Q: The target is a bacterial PIN domain-containing protein: MQRSVYLDSTIPSYLFDERTGIQTYVEVTKKWWEEERQHFDIWLSEATIAELSQGNYPNKDQIITCVSNIQILPPDDQIANIVQVYLENYLMPRGLTGDALHLAYASYYKIDFLLTWNCNHLANANKKQHIRIINTRMNLFTPEIVTPLELFTEIHDDY

The starting binder is an antibody Fv: VH: EVKLQESGGGLVQPGGSMKLSCVASGFISFFSIISWVRQSPEKGLEWVAEIIRIIRKVATHYAESVKGKFIISRDDSKSRLYLQMNSLRAEDTGIYYCVLWTAYFPGPQYWGQGTSVTVSS VL: DIQLTQSPAFMAASPGEKVTITCSVSSSVAQDDTHWYQQKSETSPKPWIYGEFEFFSGVPVRFSGSGSGTSYSLTISSMEAEDAATYYCQQDEDYIITFGGGTKLEIK

Where do they meet?

A: The heavy chain (HC) covers helical patches around target Glu51 and Ala80, and joins the light chain (LC) at a loop bearing target Arg94. Numbering is sequential along each chain, and residues without HC or LC belong to the target. Every structure and binding outcome here is computed, not measured.

Q: The first mutant has tryptophan in place of HC Phe31, histidine in place of HC Ile33 and isoleucine in place of HC Tyr104. The originals touch Leu101, Arg94 and the Glu51 helix, respectively. Estimate the effect on binding.

A: It likely impairs binding. No reliable pose emerges, so contacts cannot explain why.

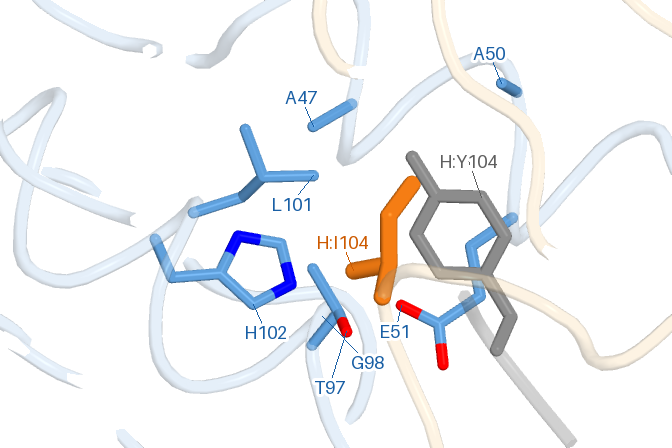
Isoleucine in place of HC Tyr104 near Ala47, Glu51 and Gly98, with old side chains gray, new ones orange and target residues blue. In every panel, a dashed line is a polar contact in that particular model; some don't hold up in repeat predictions, and the text doesn't count them.

Q: HC Glu50 salt-bridges Arg94, HC Phe105 grazes Gly95, and LC Tyr95 hydrogen-bonds to Leu87 and Arg94. Do lysine, tyrosine and serine in their respective places push affinity up or down?

A: Down, by prediction. The pose is uncertain, but lysine may repel Arg94.

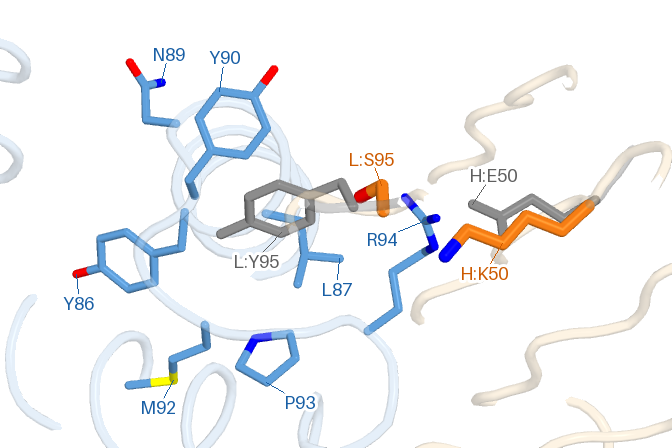
Serine in place of LC Tyr95 and lysine in place of HC Glu50, overlaid on the earlier pose near Leu87 and Arg94.

Q: Is binding lost with aspartate in place of HC Ile55, methionine in place of LC Tyr95 and glutamine in place of LC Ile96? The first original rests on Ile79 and Ala80; the others meet Arg94.

A: Yes, predicted binding declines. No pose is dependable, though aspartate seems ill suited to that nonpolar patch.

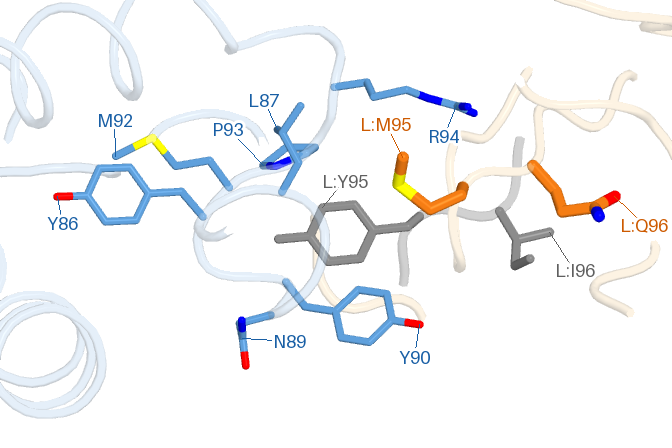
Methionine in place of LC Tyr95 and glutamine in place of LC Ile96, near Leu87 and Arg94.

Q: Estimate the effect of leucine in place of HC Ile52, which has no steady contact, and tryptophan in place of LC Tyr95, which lies against Leu87 and Arg94.

A: It likely improves binding, and this becomes the working design. Tryptophan gives up the hydrogen bond to Leu87 but keeps the packing and the backbone bond to Arg94. HC Leu52 stays clear of the target. LC Asp92 gains a salt bridge to Arg94 and HC Ala103 a backbone bond to Thr97, so the benefit may be indirect.

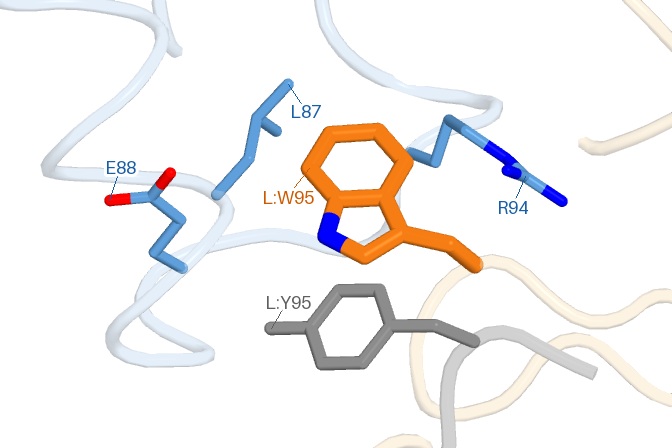
Tryptophan in place of LC Tyr95 near Leu87 and Arg94, with the old binder overlaid on the new pose.

Q: HC Tyr104 now touches Glu51, LC Asp33 has no steady partner, and LC Glu93 skims Tyr90. Up or down with phenylalanine in place of the first two and tyrosine in place of the third?

A: Predicted affinity goes up, making this the working design. HC Phe104 contacts Ala50, Glu51 and Gly98. LC Phe33 covers Tyr90, Met92 and Pro93, LC Tyr93 meets Tyr90, and LC Asp32 gains a salt bridge to Lys127. Rings probably suit the largely nonpolar Tyr90 patch better than acids.

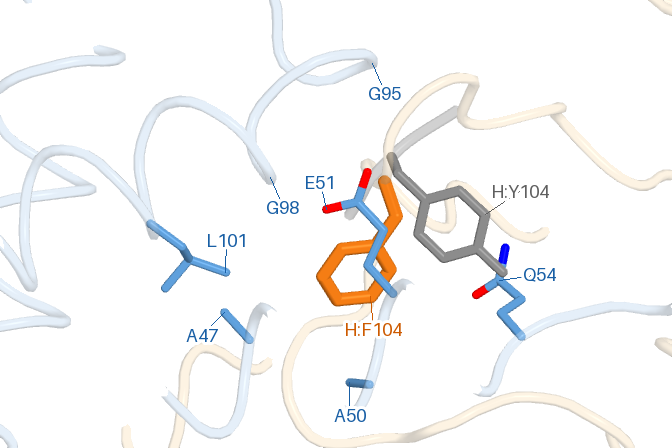
Phenylalanine in place of HC Tyr104, near Ala50, Glu51 and Gly98.

Q: Is binding lost with valine in place of HC Ile33, glutamate in place of HC Ala103 and arginine in place of HC Phe104? The originals contact Arg94, Thr97 and the Glu51 helix, respectively.

A: Yes, modelled binding declines. Glutamate hydrogen-bonds to the backbone from Thr97 to Asp99, but sits near the acidic Glu51 and Asp99. Valine and arginine make only glancing contact. Repulsion and lost packing may outweigh the new bonds.

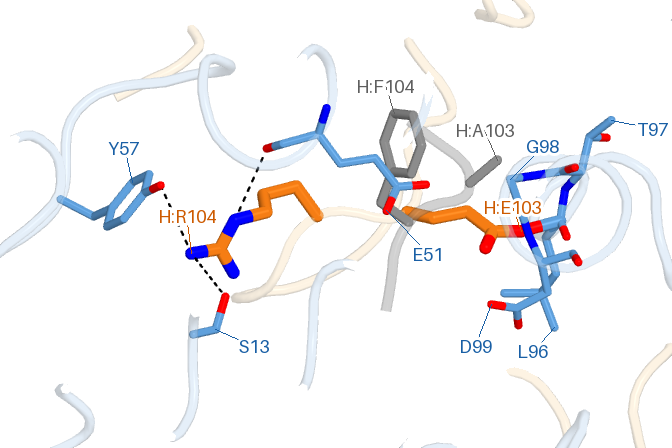
Glutamate in place of HC Ala103 and arginine in place of HC Phe104 near Glu51 and Asp99, with the old binder overlaid on the new pose.

Q: HC Arg56 salt-bridges Asp77, HC Phe104 lies on the Glu51 helix, and LC Tyr93 touches Tyr90. Estimate the effect of valine, isoleucine and arginine in their respective places.

A: It likely impairs binding greatly. All still touch the target, but valine cannot pair with Asp77's charge and isoleucine leaves Ala50 and Gly98. Either loss could matter.

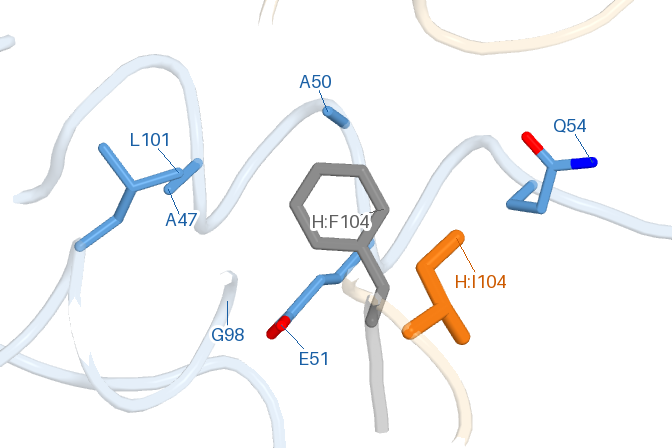
Isoleucine in place of HC Phe104, near Ala50, Glu51 and Gln54.

Q: HC Ile54 rests on Ala80 and Val83, HC Ile55 on Pro75 and Ile79, and LC Tyr50 has no steady contact. Which way does affinity move with arginine, lysine and leucine in their respective places?

A: Far down, in the prediction, with no trustworthy pose. Charged side chains probably fit this hydrophobic surface poorly.

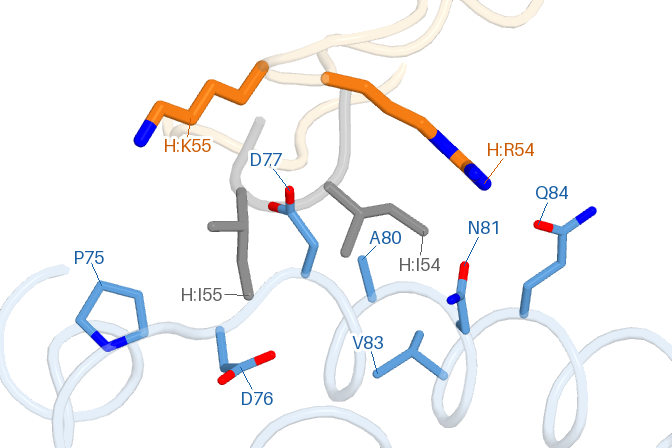
Arginine in place of HC Ile54 and lysine in place of HC Ile55, overlaid on the earlier pose near Pro75, Ala80 and Val83.

Q: Is binding lost with isoleucine in place of HC Tyr110, arginine in place of LC Asp92 and glutamate in place of LC Asp94? The first original is off the interface; the others brush Arg94 and Tyr90, respectively.

A: Yes, predicted binding falls sharply. Glutamate hydrogen-bonds to Tyr90, but LC Arg92 puts positive charge beside Arg94, a plausible cause. LC Phe33 also loses Tyr90.

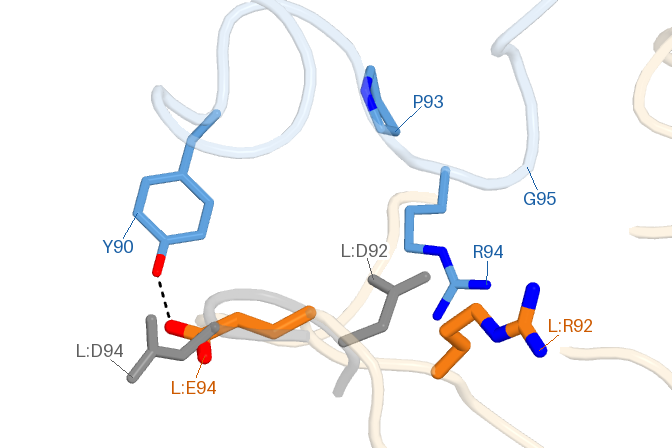
Arginine in place of LC Asp92 and glutamate in place of LC Asp94, near Tyr90 and Arg94.

Q: HC Glu50 pairs with Arg94, HC Lys57 hydrogen-bonds to Asn81 and Gln84, and LC Tyr50 has no steady partner. Estimate the effect of tyrosine in place of the first and arginine in place of the others.

A: It likely impairs binding severely. LC Arg50 reaches Leu96 and HC Arg57 keeps Asn81 while losing Gln84. Tyrosine only grazes Arg94, and LC Trp95 loses its backbone bond there. The loosened hold on Arg94 may be the main cost.

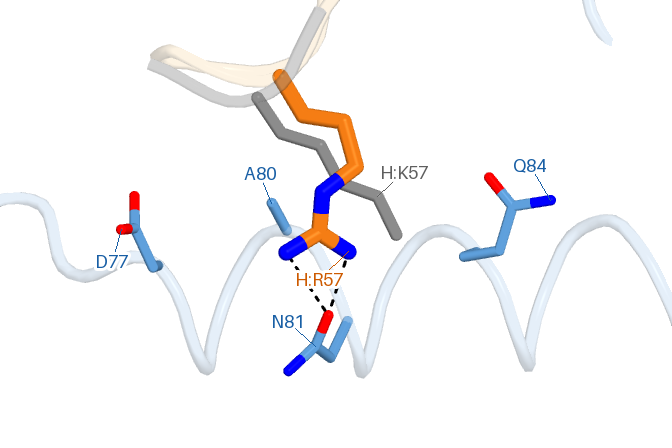
Arginine in place of HC Lys57, near Ala80, Asn81 and Gln84.

Q: HC Phe30 touches Glu46, HC Ile55 touches Pro75 and Ile79, and HC Arg56 pairs with Asp77. Up or down with leucine in place of the first two and proline in place of the third?

A: Predicted affinity goes far down. The pose is unresolved, but proline cannot make the salt bridge and may distort the loop.

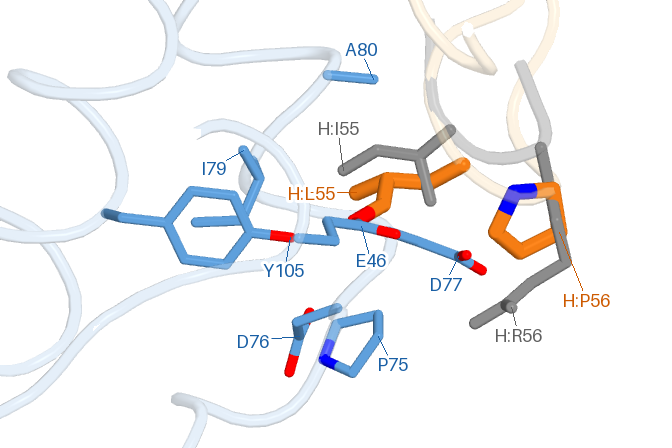
Leucine in place of HC Ile55 and proline in place of HC Arg56, near Pro75, Asp77 and Ile79.

Q: Is binding lost with leucine in place of both HC Phe31 and HC Thr102, plus valine in place of HC Ala103? The first touches Leu101, the second skims Gln54, and the third touches Thr97 and bonds to Gly98's backbone.

A: No, predicted binding gains greatly, giving a new working design. HC Leu31 contacts Thr97 as well as Leu101, HC Val103 makes backbone bonds with Thr97 and Gly98, and HC Leu102 grazes Arg94 and Gly95. A closer fit around Thr97 may outweigh the loss of the Gln84 hydrogen bond and Lys127 salt bridge.

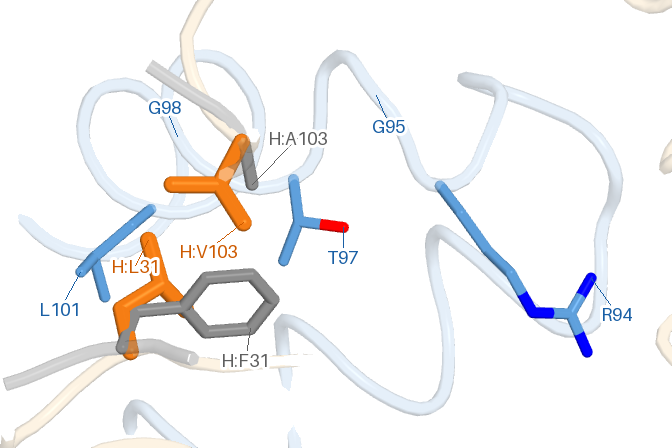
Valine in place of HC Ala103 and leucine in place of HC Phe31, near Thr97, Gly98 and Leu101.

Q: Estimate the effect of glutamine in place of HC Glu50, isoleucine in place of HC Val103 and serine in place of LC Asp32. The originals bond to Arg94, the Thr97–Gly98 backbone and His121, respectively.

A: It likely impairs binding greatly. The Arg94 salt bridge and the hydrogen bonds to Thr97 and His121 disappear. Glutamine is shaped like glutamate but neutral, suggesting that charge matters, though the bulkier isoleucine may contribute.

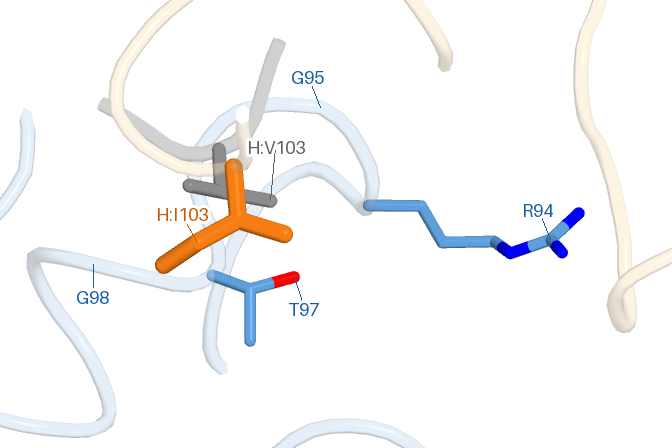
Isoleucine in place of HC Val103, near Thr97 and Gly98.

Q: HC Leu102 skims Arg94 and Gly95, LC Asp32 bonds to His121, and LC Ile96 has no steady contact. Up or down with arginine, alanine and valine in their respective places?

A: Neither direction, the prediction suggests, so the working design stays. Arginine and valine scarcely reach the target, and the His121 bond is lost, so it appears dispensable.

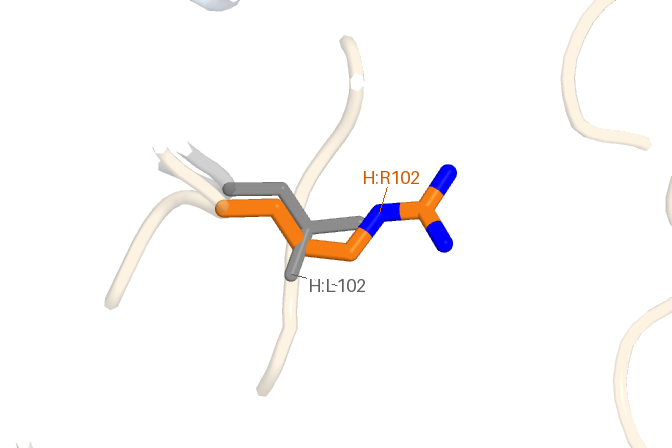
Arginine in place of HC Leu102, with no target residue close enough to be drawn.

Q: Is binding lost with isoleucine in place of HC Phe30 and tyrosine in place of HC Ile33? The former now spans Glu46, Ala47, Ala50 and Leu101; the latter touches Arg94.

A: Yes, expected binding declines. Tyrosine hydrogen-bonds to the backbone of Arg94 and Gly95, but isoleucine loses Ala47 and Leu101. The reduced coverage may cost more than those bonds provide.

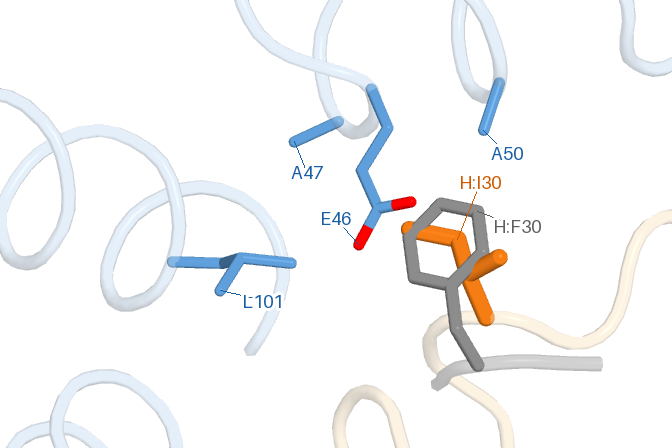
Isoleucine in place of HC Phe30, near Glu46, Ala47, Ala50 and Leu101.

Q: Which design is best overall?

A: The working design, predicted to bind far better than the start, with a confidently modelled interface. It carries forward HC Leu31, Leu52, Leu102, Val103 and Phe104, and LC Phe33, Tyr93 and Trp95.

Its sequence is: VH: EVKLQESGGGLVQPGGSMKLSCVASGFISFLSIISWVRQSPEKGLEWVAEILRIIRKVATHYAESVKGKFIISRDDSKSRLYLQMNSLRAEDTGIYYCVLWLVFFPGPQYWGQGTSVTVSS VL: DIQLTQSPAFMAASPGEKVTITCSVSSSVAQDFTHWYQQKSETSPKPWIYGEFEFFSGVPVRFSGSGSGTSYSLTISSMEAEDAATYYCQQDYDWIITFGGGTKLEIK

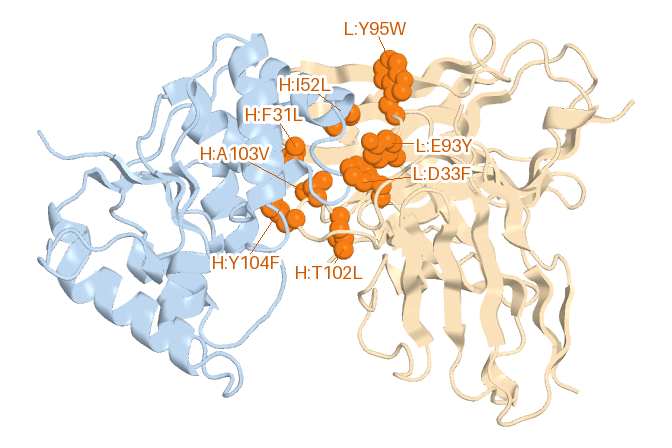
The final complex, with the target pale blue, the binder pale orange and side chains that differ from the start as orange spheres.

Q: What does this target want from a binder?

A: Substitutions came in groups, so individual roles are inferred. The predictions favor complementary charges: HC Glu50 against Arg94 and HC Arg56 against Asp77. They favor aromatic rings at HC 30 and 104 on the Glu51 helix, at LC 33 and 93 around Tyr90, and at LC 95 beside Arg94. Aliphatic side chains suit HC 54 and 55 around Ala80 and HC 31 against Leu101, while compact HC Val103 allows backbone bonding to Thr97 and Gly98.

They disfavor breaking either salt bridge, positive charge at HC 50 or LC 92, an acid at HC 103, charges at HC 54 and 55, and trading those rings for nonaromatic side chains, even when hydrogen bonds are gained nearby.